# Designing a minibinder against a CopC domain-containing protein

The surface this binder covers is a methionine-rich loop, together with a neighboring stretch that presents a lysine and a proline. It belongs to a CopC domain-containing protein from Alphaproteobacteria. The binder has 78 residues in three helices.

Target sequence: MKFNLKSLALATVAIATMSTAALAHPKLVTATPAANATVSRTTTVKLTFSERVMPKLSNATLIMTGMPSMKNHPDMKMTGVTSAVAADGKSIVLTSAKALPAGSYRADWVIVGADTHRITGKHSFNVR

Starting binder: SEEAEKFRRFMIEYLRVFYEYAQPKSPEEVEKHKEYLRRLMREYERRGLITAEEREQLEREMEEAIERLGEEQERRNQ

Predicted structure:
């Protein structure tokens, strides 16, 4: 008796699809400004991850770490810069009402993916 | 002196950035940054980059700037 090969193929495809989704771990894929880049007149920092992140549990904090006139000042948490997950569900956007002053910066980010794992990281860039 | 003027410019820029972008909500956060600036002023004095009189003047200017910038922040948030 020939078993239905179409039914077996559908089950195989479903298993492969599940395996791919279940094994993906969120990671930072791209950022603007790029890592360690020097940019000017920026009001936004965008961090794009490899998969969707939970908006209520994912955020980033912008920290100014130095100025041209004084390197290595204490971390200054730029609390007035807001953080939100973008409409694409994959990006965190930090938004400043005014262009960021010249200096060195670090974005400390936290994401929670659909599997509820919490991943953290840091992203550095400079403004002139 | 030239070093005192450079420090003043840095300090005022630092405090303006702090109030405009960090927008501190707690006295503890403000005090942390004041202590950094005081520590740096004392280091400059110890190294002979500024005099004791210049350090005292810079400290008074720091306090005055914090008061003004804090009041400006309150008005903008009203």
């Amino acid at each position: 008796m020939k078993f239905n090969l179409k039914s077996l193929a559908l089950a195989t495809v479903a298993i492969a699809t599940m395996s791919t989704a279940a094994l993906a771990h969120p990671k930072l894929v791209t950022a603007t400004p790029a890592a360690n880049a020097t940019v000017s007149r920026t009001t936004t920092v965008k961090l794009t991850f490899s998969e969707r992140v939970m908006p209520k549990l994912s955020n980033a904090t912008l920290i100014m770490t130095g100025m041209p006139s004084m390197k290595n000042h204490p971390d200054m948490k730029m609390t007035g810069v807001t953080s939100a997950v973008a409409a694409d569900g994959k990006s965190i956007v930090l938004t400043s009402a005014k262009a960021l002053p010249a200096g060195s910066y670090r974005a400390d980010w936290v994401i929670v993916g659909a599997d509820t794992h919490r991943i953290t990281g840091k992203h550095s860039f400079n403004v002139r | 002196s030239e070093e005192a003027e450079k420090f003043r410019r840095f300090m005022i820029e630092y405090l303006r950035v702090f109030y405009e972008y960090a927008q501190p909500k707690s006295p503890e956060e403000v005090e942390k940054h004041k202590e950094y600036l005081r520590r740096l002023m004392r280091e400059y004095e110890r190294r002979g980059l500024i005099t004791a009189e210049e350090r005292e003047q810079l400290e008074r200017e720091m306090e005055e700037a914090i008061e003004r910038l804090g009041e400006e922040q309150e008005r903008r948030n009203q």

All structures and binding outcomes here are computed, not measured.

At the start, binder helix 1 lays F10, E13, Y14, V17 and F18 along the target loop from M67 to M76. Binder E20 pairs with target K98, and binder Y21 sits among target M78 and residues K98 to P101. Helix 2 adds H33, Y36 and L40. Replacements are always in the binder, and each mutant is built on the current lead, the best design so far.

## E13D, Y14L, V17S and L40W

Per the model, binding after E13D, Y14L, V17S and L40W moves sharply downward from the starting design. No reliable pose emerges. Plausibly, three smaller side chains uncover target M67 while tryptophan crowds target M70, but these effects cannot be separated.

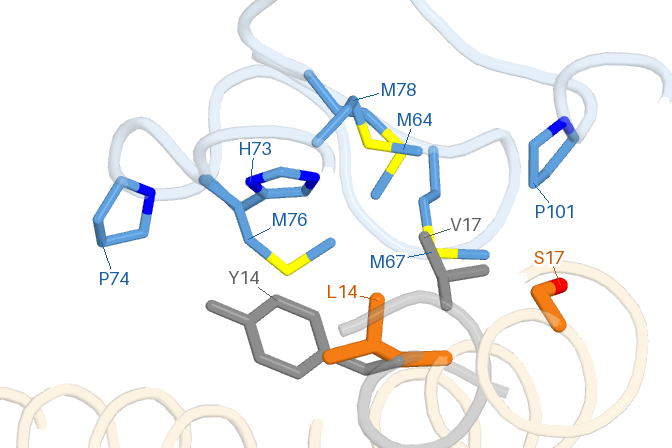
Y14L and V17S near target M67, H73, M76 and P101, with old side chains gray, new ones orange and target residues blue. In every panel, a dashed line is a polar contact in that particular model; a bond that most other predictions lack is treated as absent in the text.

## F18Y, Y21H, Y36N and L40I

Modeled together, F18Y, Y21H, Y36N and L40I appear to leave binding about the same, so the current lead stays. Binder H21 still rests against target M78, K98 and P101, though the hydrogen bond to target A99 disappears. Binder Y18 keeps target M76, N36 keeps target P74, and I40 keeps target M70. A smaller ring may therefore suffice at position 21.

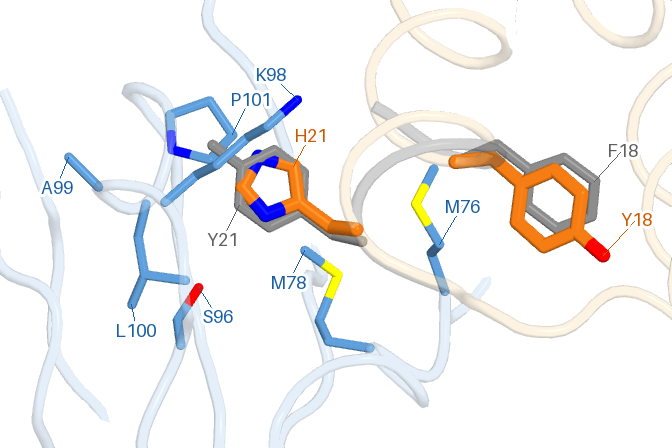
Y21H and F18Y near target M76, M78, K98 and P101.

## Y14F, V17M, Q23G and Y36F

The Y14F, V17M, Q23G and Y36F mutant has far weaker predicted binding than the current lead. Two hydroxyls vanish, the loop gains flexibility, and a longer side chain replaces the valine against target M67 and P101. Crowding is possible, but there is no dependable pose in which to check it.

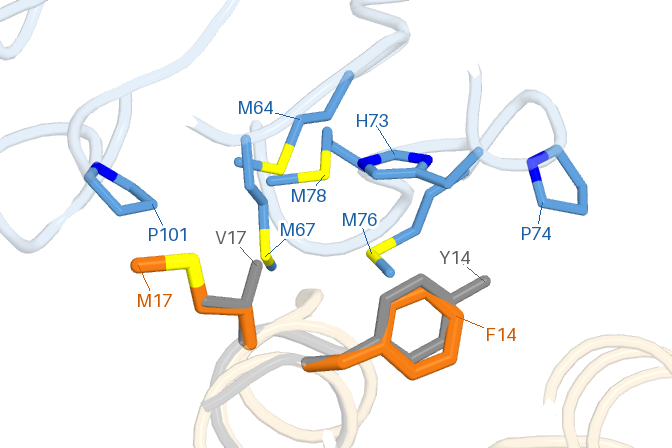
V17M and Y14F, laid onto the earlier pose, near target M67, H73, M76 and P101.

## E13A and Y14F

Compared with the current lead, the E13A and Y14F mutant is predicted to bind far worse. Binder A13 scarcely reaches target M67, whereas F14 retains the tyrosine's partners, target M67, H73 and M76. Binder H33 also leaves target M76. Either the lost glutamate or the lost hydroxyl could be responsible.

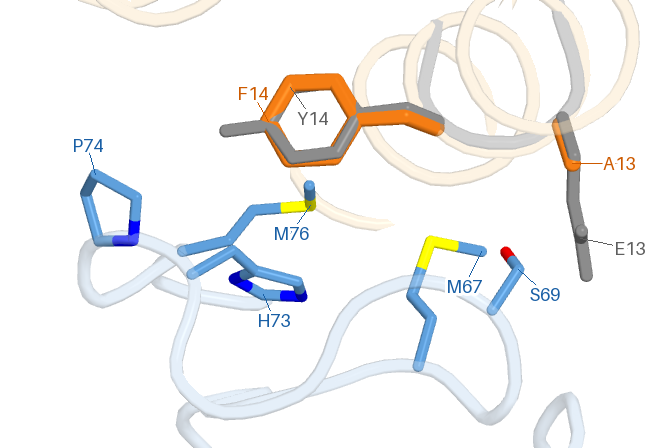
Y14F and E13A near target M67, S69, H73 and M76.

## Y14W, Y21E, H33I and Y44E

Together, Y14W, Y21E, H33I and Y44E are expected to weaken the complex greatly. The binder cannot be placed with confidence. One suspect is Y21E, which puts a charge where a ring lies against nonpolar target M78 and P101, although two partners of target M76 change as well.

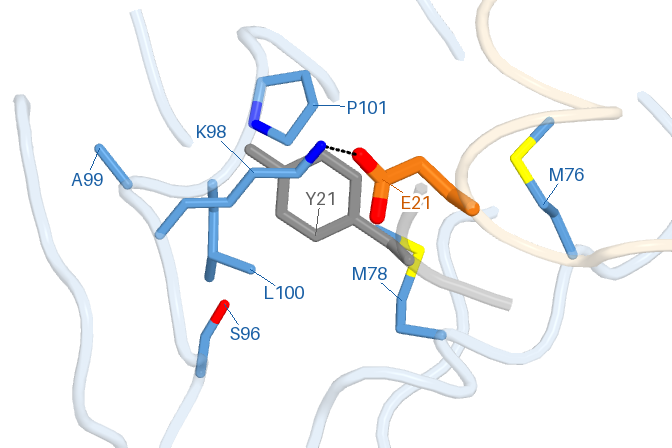
Y21E near target M78, K98, A99 and P101.

## F10Y, Y14F, A22H and E29Y

After F10Y, Y14F, A22H and E29Y, modeled binding falls far below that of the current lead. Binder H22 and Y29 gain hydrogen bonds to the backbone of target K77 and D75, respectively, but Y10 loses target M67 and M70. New polar contacts apparently do not guarantee a better interface.

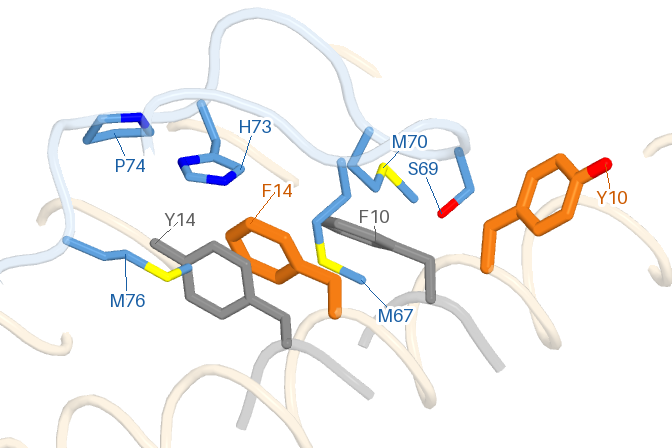
Y14F and F10Y near target M67, S69, M70 and H73.

## Y14R, Y21R, A22V and Y44Q

The combination modeled here is Y14R, Y21R, A22V and Y44Q, and it appears to impair binding severely. No trustworthy pose results. Arginines replace two rings that cover target M67, M76 and M78, and burying charge against methionines is probably costly.

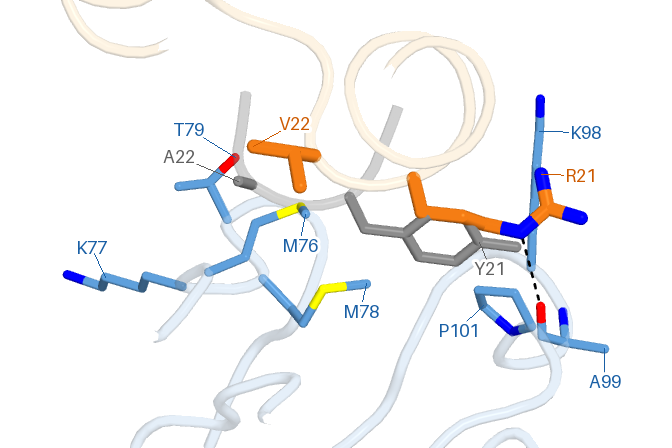
Y21R and A22V near target M76, M78, K98 and P101.

## Y36T and Q73L

For the Y36T and Q73L mutant, predicted binding is stronger, and it becomes the current lead. Binder T36 keeps target P74 but releases target H73, which binder F10 now touches. Binder E13 gains a hydrogen bond to target S69. The smaller residue may let helix 1 settle, yet binder L73, with no steady target contact, could contribute indirectly.

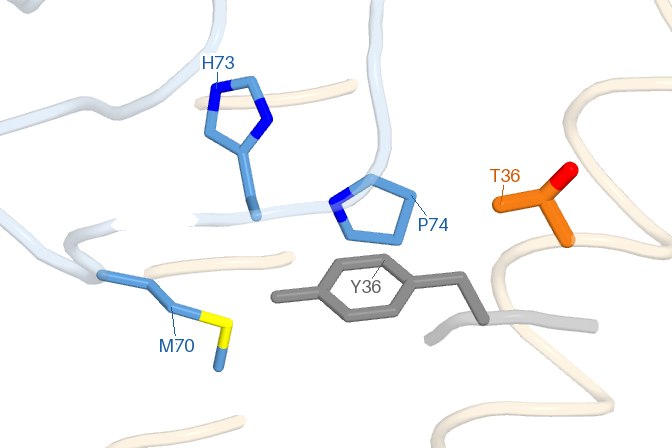
Y36T near target M70, H73 and P74.

## F10N

Set against the current lead, F10N is judged worse in predicted binding. The phenylalanine spans target M67, S69, M70 and H73, while asparagine reaches only S69, hydrogen bonding to its backbone. In this setting, that bond seems not to repay the lost nonpolar packing.

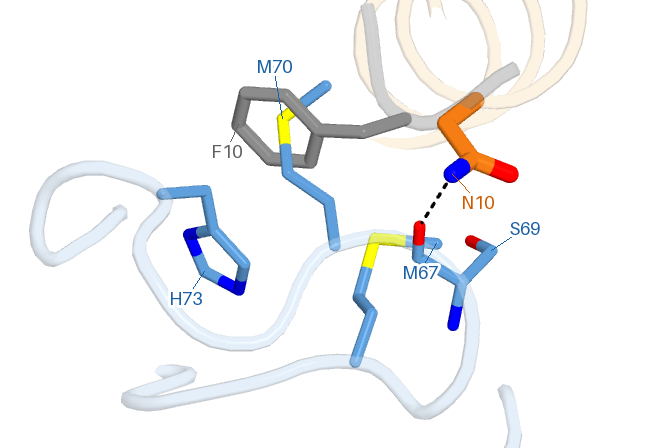
F10N near target M67, S69, M70 and H73.

## A22G

A22G is expected to strengthen the complex, and it is carried into the current lead. Glycine itself only grazes target T79 and G80, but neighboring binder Q23 now lies against T79 and hydrogen bonds with it. Glycine's backbone freedom probably lets the loop fit better, outweighing some lost packing on target H73 and M76.

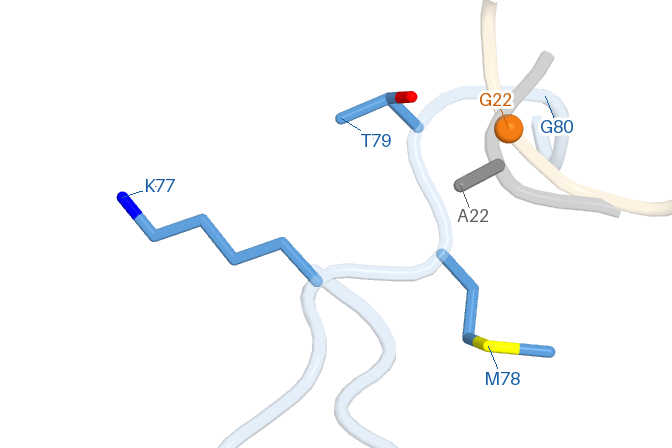
A22G near target K77, M78, T79 and G80.

## Y14F, L15I, Q23N and E29A

Per the model, Y14F, L15I, Q23N and E29A move binding neither up nor down, and the current lead stays. Binder F14 covers target M67, H73 and M76, while I15 makes no steady contact. Binder positions 23 and 29 give up their hydrogen bonds to target T79. Neither those bonds nor the hydroxyl at 14 seems indispensable here.

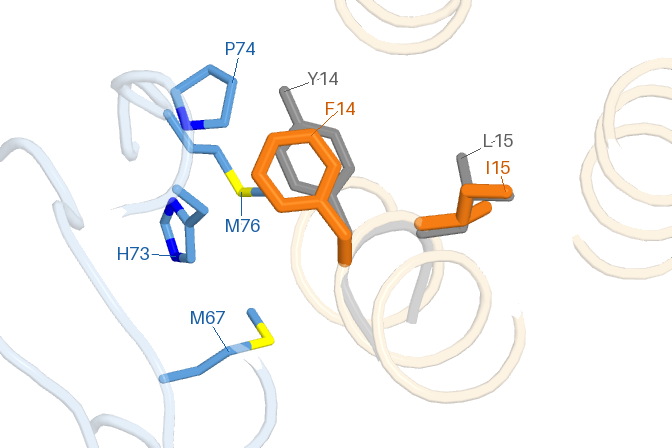
Y14F and L15I with target M67, H73, P74 and M76.

## F10N in the G22 background

F10N is now modeled with binder G22 present, and it appears to impair binding greatly. Asparagine again holds only target S69. Binder V17 also loses target M78, and binder Q23 loses a hydrogen bond to target T79, suggesting that the disturbance spreads along the interface.

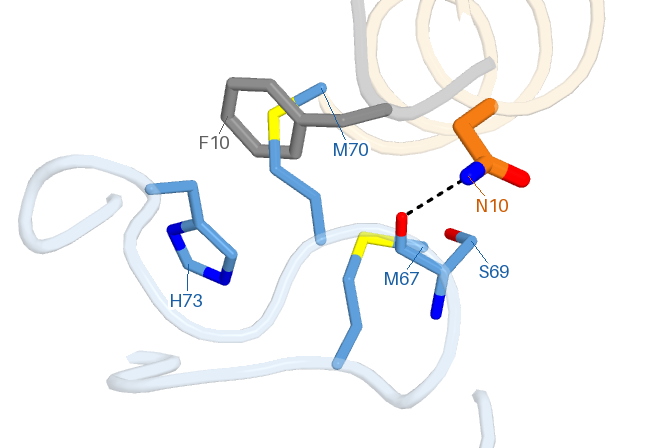
F10N beside target M67, S69, M70 and H73.

## E13A and T36Y

The E13A and T36Y mutant has weaker computed binding than the current lead. The restored tyrosine spreads over target M70, N72, H73 and P74 and bonds to the backbone of target K71. Alanine, however, forfeits packing on target M67 and hydrogen bonds to target S69. That loss may dominate, though neither replacement is isolated.

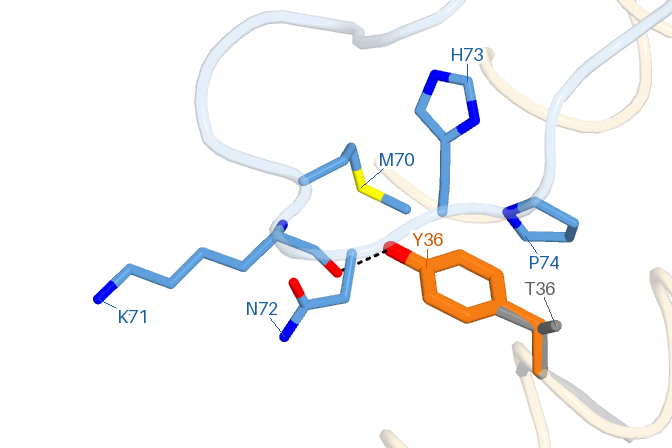
T36Y near target M70, K71, H73 and P74, with the old binder laid onto the new pose.

## F10N, Y19F, G22A and Y44R

Against the current lead, the F10N, Y19F, G22A and Y44R mutant is predicted to bind far worse. Binder N10 keeps only target S69, and A22 leans on target M76. Binder F19 and R44 make no steady contact. The result fits the single replacements at 10 and 22, which favor phenylalanine and glycine.

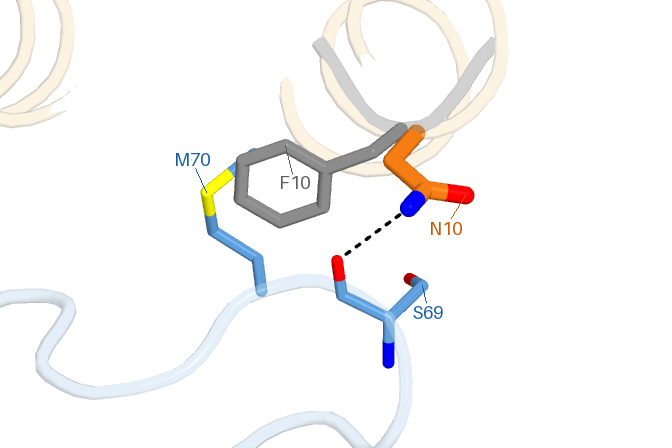
F10N near target S69 and M70, with the old binder laid onto the new pose.

## F10N, M11Q, T36Y and Q57R

F10N, M11Q, T36Y and Q57R are together expected to strengthen the complex, and all four enter the current lead. The pose shifts. Binder N10 touches only target S69, but binder Y36 and Y14 now cover target M70 and H73, and binder V17 gains target M67. These residues may take over the phenylalanine's job. Binder Q11 just brushes target M70 and R57 has no steady contact, but no single replacement can be credited or dismissed.

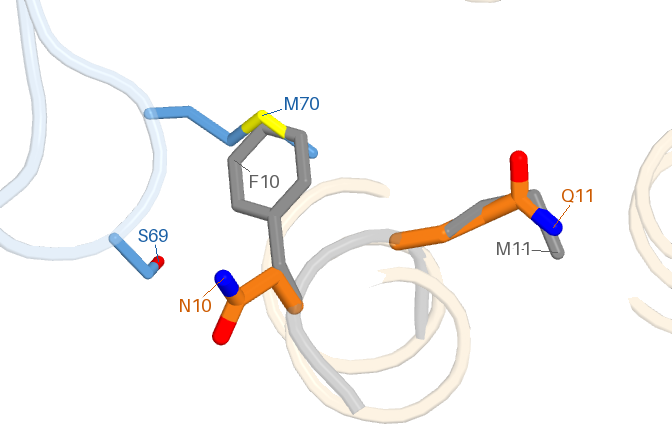
F10N and M11Q near target S69 and M70, with the old binder laid onto the new pose.

## E20Y and K32L

With E20Y and K32L, modeled binding drops steeply from the current lead, and no convincing pose remains. In the lead, binder E20 forms a salt bridge with target K98, while binder K32 lies on target P74 and bonds to the backbone of target D75. Losing these polar interactions, or adding bulk at 20, may explain the drop.

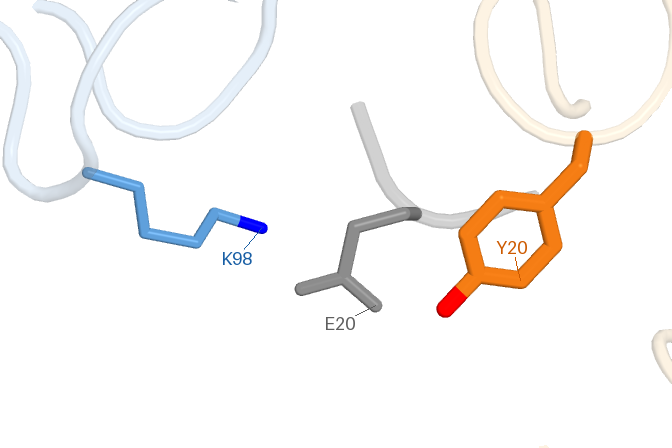
E20Y, laid onto the earlier pose, near target K98.

## E20R

Modeled alone, E20R appears to leave binding essentially unaffected, and it is not carried forward. The salt bridge to target K98 goes, but the binder backbone keeps its hydrogen bond to that lysine. Since even charge reversal is tolerated, the salt bridge probably contributes little.

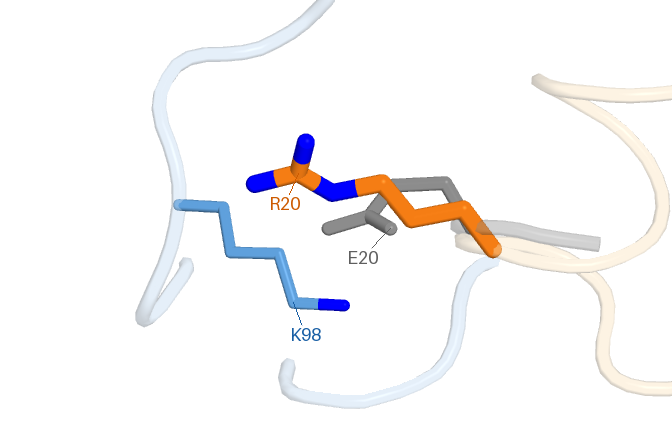
E20R near target K98.

## E20W and Y21N

Predicted binding of the E20W and Y21N mutant is far weaker than that of the current lead. Its placement is uncertain. Asparagine is probably too small and polar to replace a ring against target M78, K98 and P101, and tryptophan may fit poorly beside that lysine.

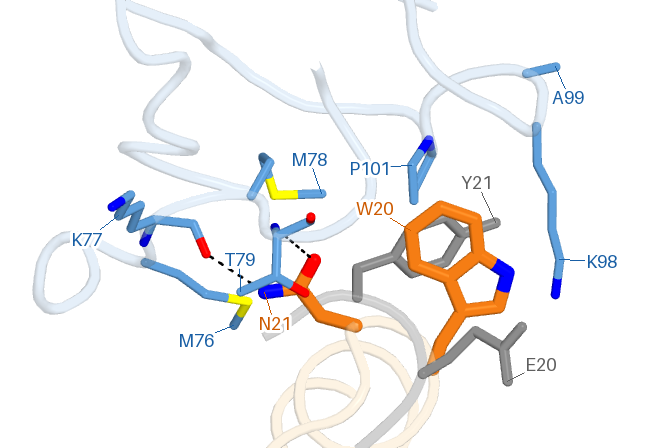
Y21N and E20W near target M78, T79, K98 and P101.

## N10E, Y14L, Y21T and G22L

The model judges binding of the N10E, Y14L, Y21T and G22L mutant far worse than that of the current lead. In a different pose, binder L14 trades target M70 and H73 for M64 and M67, and binder L22 rests on target T79. Binder E10 and T21 hardly reach the target. Losing both aromatic rings is a likely cause.

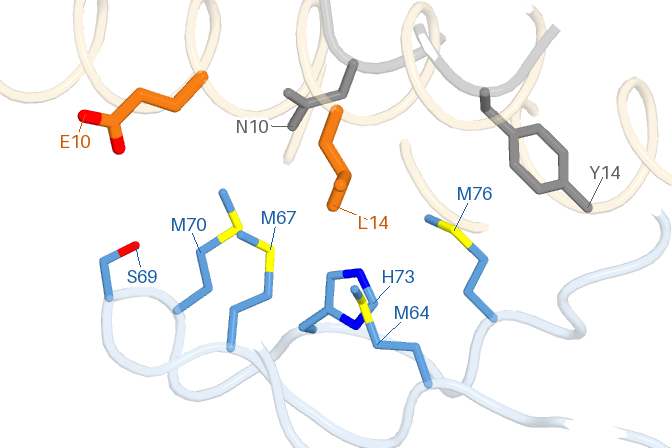
Y14L and N10E near target M64, M67, S69 and M70, with the old binder laid onto the new pose.

## The resulting design

Best design: SEEAEKFRRNQIEYLRVFYEYGQPKSPEEVEKHKEYLRRLMREYERRGLITAEERERLEREMEEAIERLGEELERRNQ

It carries F10N, M11Q, A22G, Q57R and Q73L, with position 36 back at tyrosine. Its predicted binding is far better than that of the starting design, and its interface is modeled with confidence.

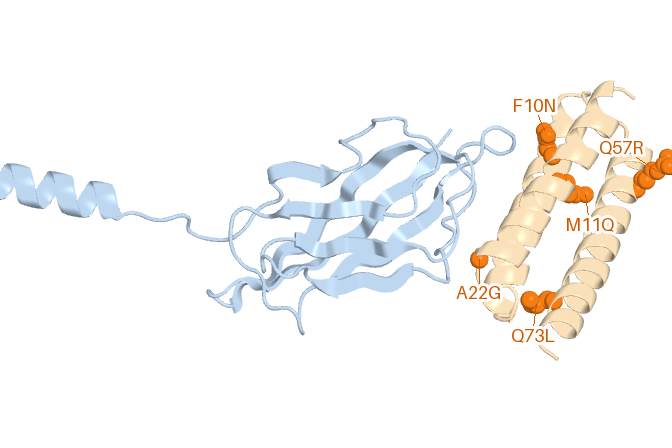
The final complex, with the target pale blue, the binder pale orange and side chains that differ from the start as orange spheres.

## What this target wants from a binder

The predictions favor aromatic and nonpolar cover for the target's methionines. Binder Y14 lies on target M70, H73 and M76, and binder Y21 on target M78, K98 and P101, supported by binder V17, F18, H33, L37 and L40. Histidine at 21 and phenylalanine at 14 are each tolerated in one combination, although other Y14F mutants fare badly. Every mutant with a charged or nonaromatic residue at either position fares far worse, always alongside other replacements.

The predictions also favor glycine at binder 22, where the loop meets target T79, and, less directly, glutamate at 13 beside target M67 and S69. Position 20 accepts either charge, while large rings there appear only in poor combinations. Finally, they disfavor removing binder F10 on its own: asparagine succeeds there only in a combination where binder Y36 and Y14 cover target M70 and H73.